Substitutions in a minibinder against a bacterial STAS/SEC14 domain-containing protein

Target, a bacterial STAS/SEC14 domain-containing protein: MVSLEVGKLLLTLRFLPPYADGDERDYLAALAGIGERTDPFMLLTLFGGGGRLSADGERAQALWFKATRKTLSERCLAIAIVRPDASRKMQETFQKLWPMPTKVFQDESEARDFLSSHAPAG

Starting binder: NNGPKTPQEILDEYVDKIFDLKIEYGDKVIKAQKEGKGTKALFEEAMKAFREAEADYKKAINEWKKAQ

Folding the sequences together gives this model.
């Protein structure tokens, strides 16, 4: 199951069980939607760890990131990534990829607290 | 060229290189899969290329630090 919940400030991307054949297409479509944001936002991503991309999907994700990296740096205020396999090494890797505050968590409530701390005042 | 690269420019080049490698090896893997070929050697080449890019990044950052 893939979903993108669009709030005014917070976008929540889910890639969670139960997994289905259309998940890769829906995930890539969600990435396109995130990359098209024109207003400031924060991103919460929730992964169950069982959703896999094909080689074609992995390539499409890499192309998306390369095409949108500058736009994300201008619009995205913070990213929280929730994964069951979260680690300090993974955290260090993701923080290099993005210039805005980016953190990896095993626990969703900690991820939401992190994003709240980076929300604009007022 | 208006002077030595900043740490942010060094990082940006490394990130660009990482995604270029992901795309290059992704293309090679897709082609091998369509041809019914094994992909183990491609993943080993990719891992070597990723390690070399990281080493180049670390070297550039260390040289910047020494010049301060």
């Amino acid at each position: 199951m893939v979903s993108l919940e669009v709030g005014k400030l917070l976008l929540t991307l889910r890639f969670l069980p139960p997994y289905a054949d259309g998940d890769e297409r829906d995930y890539l479509a969600a990435l396109a939607g995130i990359g098209e944001r024109t207003d400031p936002f924060m991103l919460l991503t929730l992964f169950g760890g069982g959703g896999r991309l094909s080689a074609d999907g992995e390539r499409a994700q890499a192309l998306w990131f390369k095409a949108t990296r500058k736009t994300l740096s201008e619009r995205c205020l913070a990213i929280a990534i929730v994964r069951p396999d979260a680690s300090r090494k993974m955290q260090e890797t993701f923080q290099k990829l993005w210039p805005m505050p980016t953190k990896v968590f095993q626990d969703e409530s900690e991820a939401r607290d992190f994003l709240s701390s980076h929300a604009p005042a007022g | 060229n208006n002077g030595p690269k900043t740490p942010q420019e060094i990082l940006d080049e490394y990130v660009d290189k990482i995604f270029d490698l992901k795309i290059e090896y992704g293309d090679k893997v897709i082609k091998a899969q369509k041809e019914g070929k094994g992909t183990k050697a491609l993943f080993e080449e990719a891992m070597k290329a990723f390690r070399e890019a990281e080493a180049d990044y670390k070297k550039a950052i260390n040289e910047w630090k020494k010049a301060q």

All structures and outcomes described here are computed predictions, not measurements, and real binding may differ.

(1) The first trial puts glutamine in place of binder Val15, which rests against target Arg69 in the starting design, the initial baseline. The complex is predicted to form less readily. No reliable binding arrangement emerges, possibly because a longer, polar side chain fits poorly against the hydrocarbon stem of that arginine.

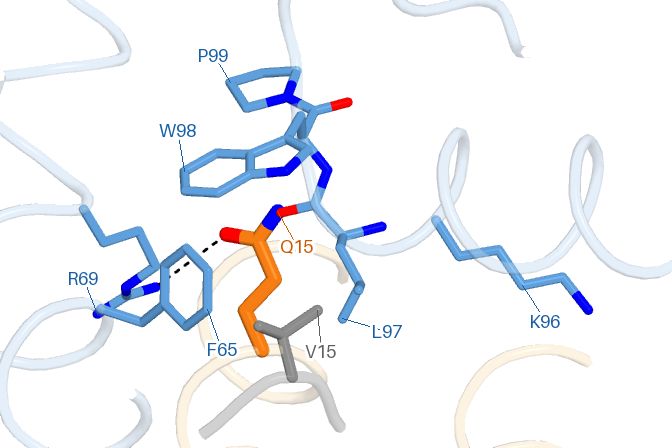
Glutamine (orange) in place of binder Val15 (gray), with target residues including Phe65, Arg69 and Lys96 in blue. The close-ups each come from a single predicted structure, whose polar contacts are dashed; the text follows the consensus of the predictions, so the two can differ.

(2) Arginine goes in place of the same binder Val15, next to target Arg69. The predicted effect on binding is unfavorable. The binder's placement becomes uncertain, and repulsion between the two arginines is a plausible cause.

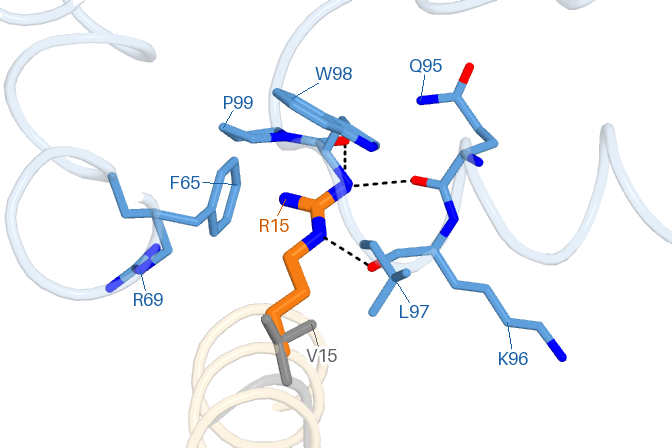
Arginine in place of binder Val15, with target Phe65, Arg69 and Gln95 through Pro99.

(3) The binder receives tyrosine in place of Asp12, which forms a salt bridge with target Arg69, and isoleucine in place of Tyr57, a second-helix residue with no lasting target contact. Predicted affinity worsens. The new contacts cannot be assigned; loss of the charge pair may contribute, but neither substitution is tested alone.

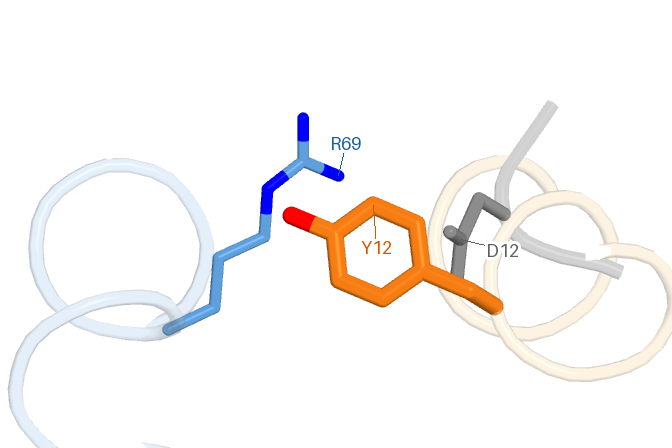
Tyrosine in place of binder Asp12, with target Arg69.

(4) Tyrosine goes in place of binder Ile23, a first-helix residue lying against target Ala62 and Leu63. This shifts predicted binding unfavorably. The variant has no well-defined position on the target, which suggests that the patch suits a branched aliphatic group better than a bulky aromatic ring.

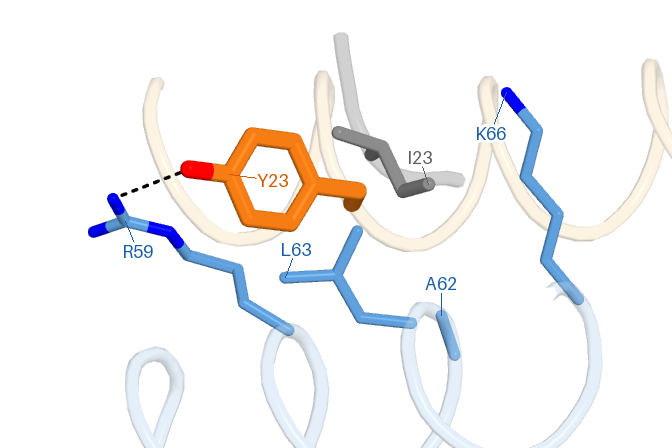
Tyrosine in place of binder Ile23, with target Arg59, Ala62, Leu63 and Lys66.

(5) Arginine in place of binder Val15, beside target Arg69, is combined with glutamine in place of binder Asp20, the salt-bridge partner of target Lys66. The pair is expected to lose to the baseline on binding. No dependable complex is obtained. The arginine is already unfavorable alone, so the cost of neutralizing the aspartate remains unknown.

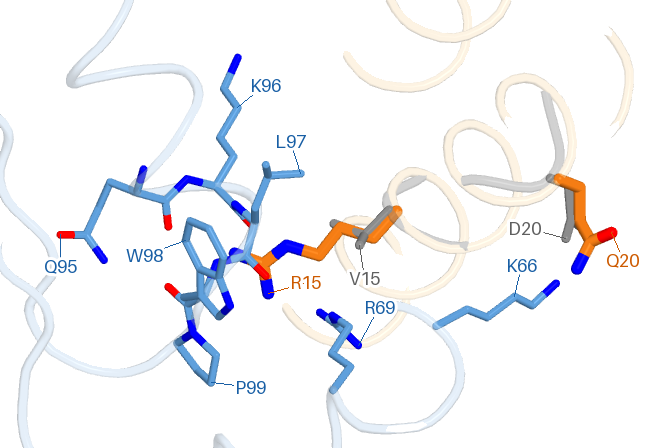
Arginine and glutamine in place of binder Val15 and Asp20, overlaid on the baseline's pose, with target residues including Lys66, Arg69 and Lys96.

(6) Leucine goes in place of binder Phe19, which touches target Ala62, Phe65 and Leu97 from the middle of the first helix. Modelled binding is stronger, and this variant becomes the baseline. The leucine keeps target Ala62 and Phe65 and exchanges Leu97 for Lys66. Binder Asp12 gains packing and a salt bridge with target Lys70, while binder Val15 reaches target Lys96. A smaller but still hydrophobic side chain may let the helix settle more closely.

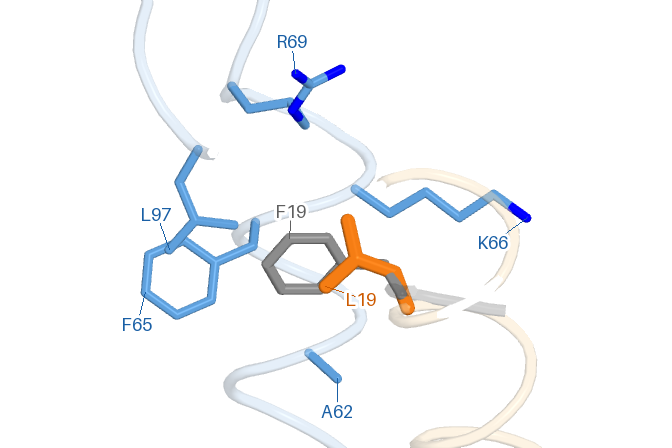
Leucine in place of binder Phe19, with target Ala62, Phe65, Lys66, Arg69 and Leu97.

(7) The binder takes valine in place of Leu11, which touches target Lys96, and threonine in place of Asp12, which pairs with target Arg69 and Lys70. The complex is expected to assemble less readily. Its geometry is uncertain, and the shorter hydrophobic reach, the missing negative charge or both could be responsible.

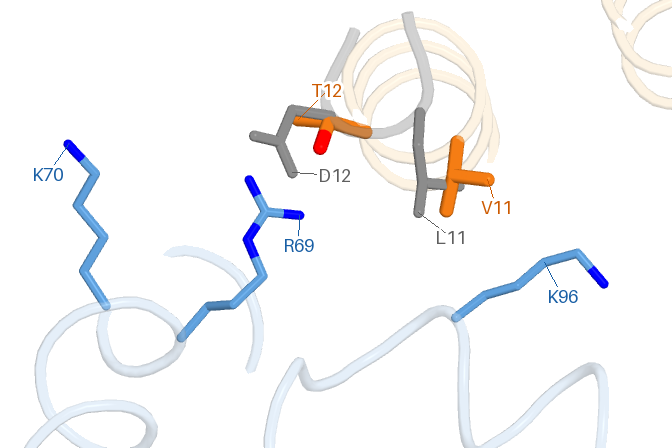
Valine and threonine in place of binder Leu11 and Asp12, with target Arg69, Lys70 and Lys96.

(8) Alanine goes in place of binder Leu19, which sits against target Ala62, Phe65 and Lys66. The computed effect on binding is unfavorable. Of these neighbors, alanine retains only Phe65. Binder Val15 trades target Lys96 for Phe65, and binder Ile23 loses a contact with target Arg59. Alanine probably underfills the site, making leucine the best fit of the three sizes tried.

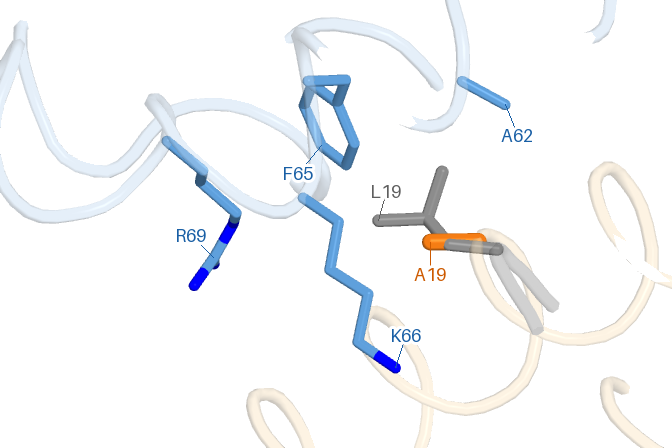
Alanine in place of binder Leu19, with target Ala62, Phe65, Lys66 and Arg69.

(9) Serine goes in place of binder Asp12, the partner of target Arg69 and Lys70, and lysine in place of binder Asp27, which lies against target Arg59 in a salt bridge. Predicted affinity falls sharply. The binder cannot be placed reliably. A likely explanation is that both acidic anchors disappear while a positive charge arrives beside an arginine, although the separate contributions are unresolved.

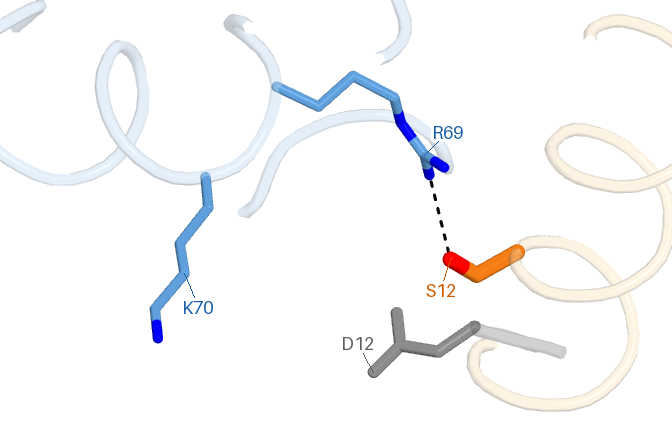
Serine in place of binder Asp12, with target Arg69 and Lys70.

(10) Glutamate goes in place of binder Gln8, which sits early in the first helix and has no persistent target contact. Predicted binding stays about where it was, and the baseline is kept. The glutamate likewise finds no partner, which may explain why its charge adds little. Binder Asp12 gains a backbone hydrogen bond with target Arg69 and loses its packing against target Lys70.

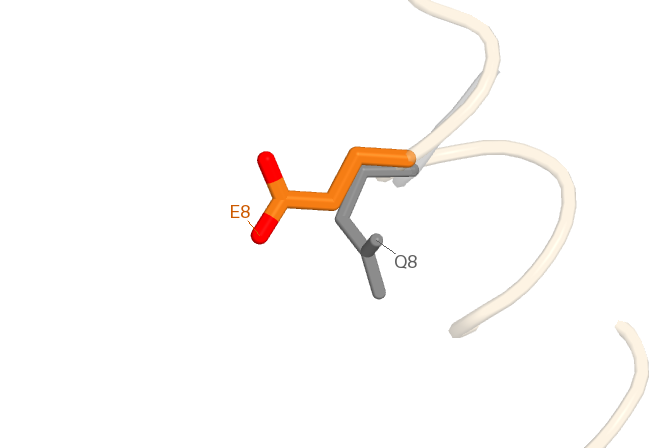
Glutamate in place of binder Gln8, with no target residue near enough to be drawn.

(11) Lysine goes in place of binder Ile23, which in this baseline contacts target Arg59, Ala62 and Leu63. The variant is expected to lose on binding by a wide margin. No trustworthy arrangement is found. Lysine presumably brings a charge onto a nonpolar patch, with possible repulsion from target Arg59 as well.

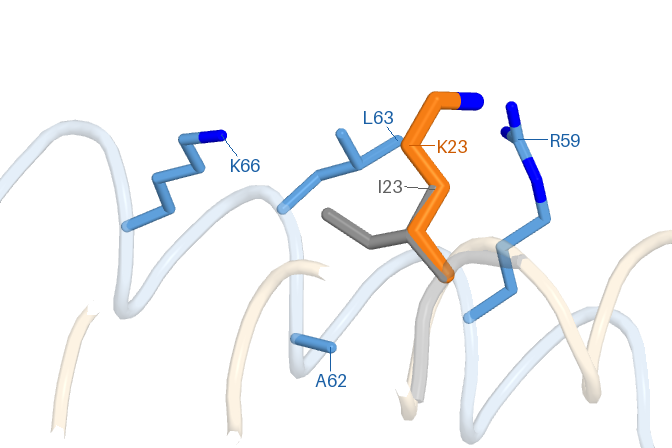
Lysine in place of binder Ile23, overlaid on the baseline's pose, with target Arg59, Ala62, Leu63 and Lys66.

(12) The binder receives leucine in place of Gly26 in the first helix and tyrosine in place of Ile61 in the second; neither original residue consistently touches the target. Modelled binding is much stronger, and both substitutions enter the baseline. The leucine lies against target Ala55, Glu58 and Arg59, whereas the tyrosine makes no stable target contact. Binder Tyr14 now meets target Lys96, and binder Glu54 forms a salt bridge with target Lys89. Leucine plausibly fills an empty space and steadies the helix, but the gain cannot be credited to either substitution alone.

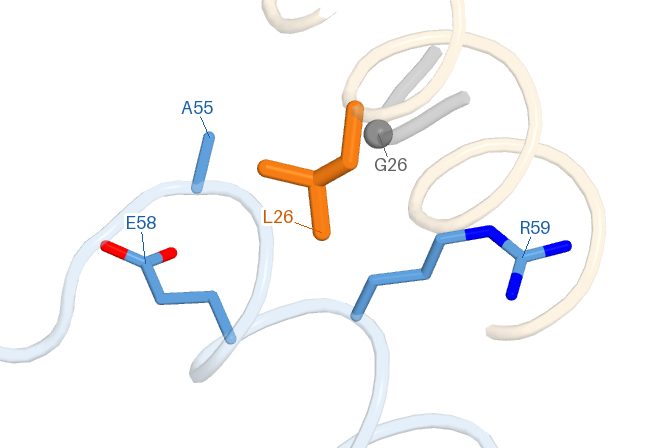
Leucine in place of binder Gly26, with target Ala55, Glu58 and Arg59.

(13) Serine goes in place of binder Val15, which now touches target Arg69 and Lys96. Predicted binding shifts unfavorably. The serine stays against the arginine and hydrogen-bonds to the lysine's backbone, and binder Ile30 gains contact with target Arg59. However, binder Asp12 and Tyr57 lose their packing against target Lys70 and Lys96, respectively, and the bridge from binder Glu54 to target Lys89 opens. The hydrogen bond apparently does not repay these losses.

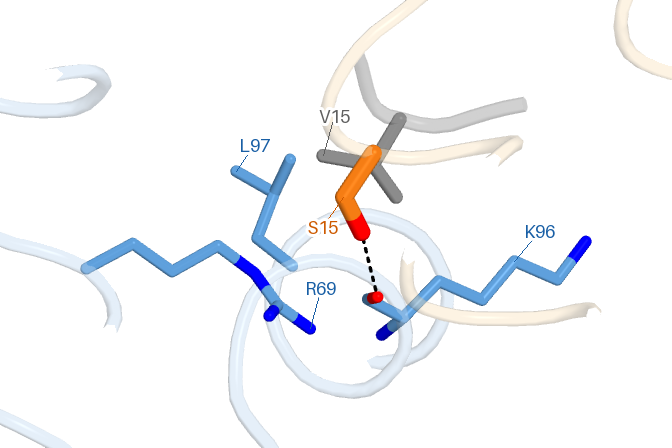
Serine in place of binder Val15, with target Arg69, Lys96 and Leu97.

(14) The binder takes tryptophan in place of Leu11, which touches target Lys96, and aspartate in place of Val15, which touches target Arg69 and Lys96. The pair is predicted to fall far behind the baseline on binding. Tryptophan lies against target Lys96 and Leu97 and hydrogen-bonds to the lysine's backbone, while aspartate forms a salt bridge with target Arg69. Binder Asp12, Glu54 and Tyr57 lose the same interactions as in trial 13. Stripping water from the aspartate or accommodating the large ring may cost more than the new contacts return.

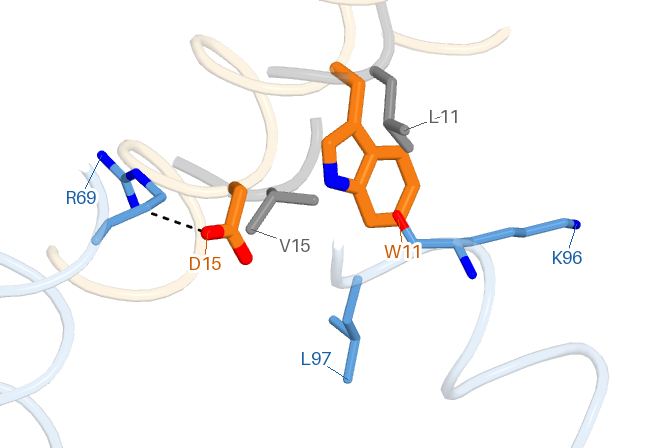
Tryptophan and aspartate in place of binder Leu11 and Val15, with target Arg69, Lys96 and Leu97.

(15) Phenylalanine goes in place of binder Tyr14, which rests on target Lys96, and isoleucine in place of binder Val15, which meets target Arg69 and Lys96. Modelled binding is about as strong as before, and neither substitution is retained. Isoleucine keeps target Arg69, with which binder Asp12 adds a backbone hydrogen bond. Binder positions 14, 15 and 57 all leave target Lys96, and binder Glu54 parts from target Lys89. These contacts may be dispensable when position 15 stays nonpolar.

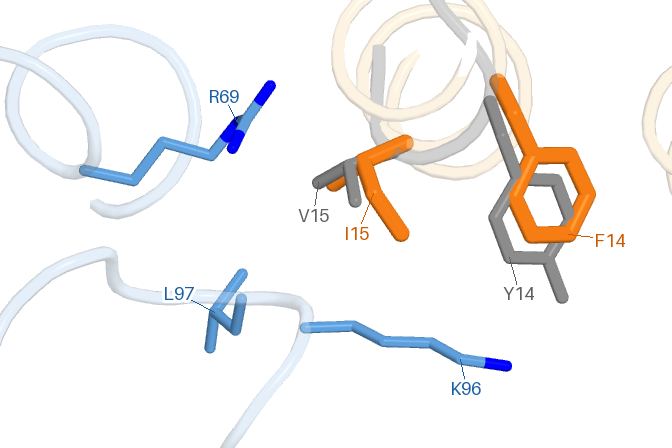
Phenylalanine and isoleucine in place of binder Tyr14 and Val15, with target Arg69, Lys96 and Leu97.

(16) Leucine goes in place of binder Ile10, a first-helix residue without sustained target contact. The complex is predicted to form about as readily, and the baseline stands. Leucine also stays clear of the target. Binder Tyr14 and Tyr57 lose contact with target Lys96, again suggesting that those interactions are secondary.

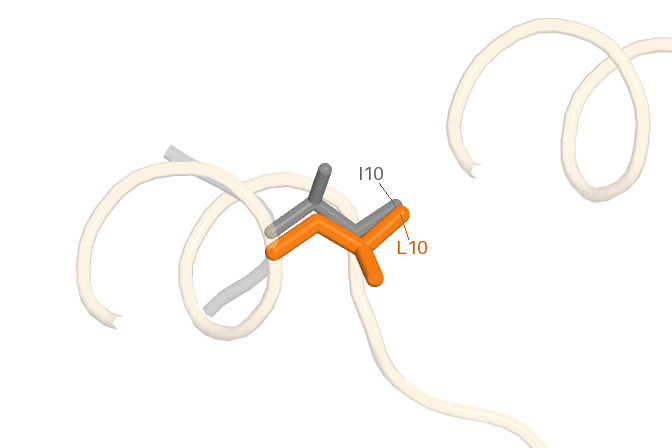
Leucine in place of binder Ile10, with no target residue near enough to be drawn.

The best design overall comes from trial 12 and is predicted to bind far better than the starting binder. It carries leucine in place of Phe19, leucine in place of Gly26 and tyrosine in place of Ile61.

Final binder: NNGPKTPQEILDEYVDKILDLKIEYLDKVIKAQKEGKGTKALFEEAMKAFREAEADYKKAYNEWKKAQ

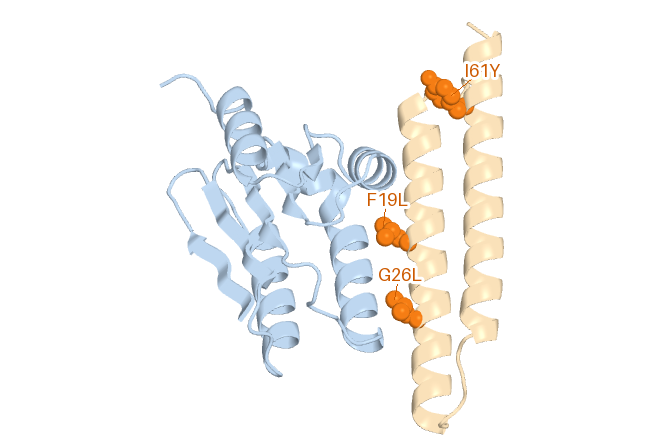
The final complex, with the target in pale blue, the binder in pale orange and the side chains that differ from the start as orange spheres.

The predictions favor a binder helix that presents a stripe of medium-sized aliphatic side chains. Binder Leu11 meets target Lys96, Val15 meets target Arg69 and Lys96, and Leu19 meets target Phe65 and Lys66. Further along, binder Ile23, Leu26 and Ile30 cover the target helix from Ala55 to Leu63, with the support for Leu26 coming only in combination with binder Tyr61.

Acidic residues beside this stripe match the target's positive charges. Binder Asp12 pairs with target Arg69 and Lys70, and binder Asp16, Asp20 and Asp27 pair with target Arg69, Lys66 and Arg59, respectively. Contacts from binder Tyr14, Glu54 and Tyr57 appear less important.

In the binder, the predictions disfavor polar or charged residues at position 15, alanine or phenylalanine relative to leucine at 19, and tyrosine or especially lysine at 23. They also favor keeping the aspartates at 12, 20 and 27, although each is removed only alongside another substitution.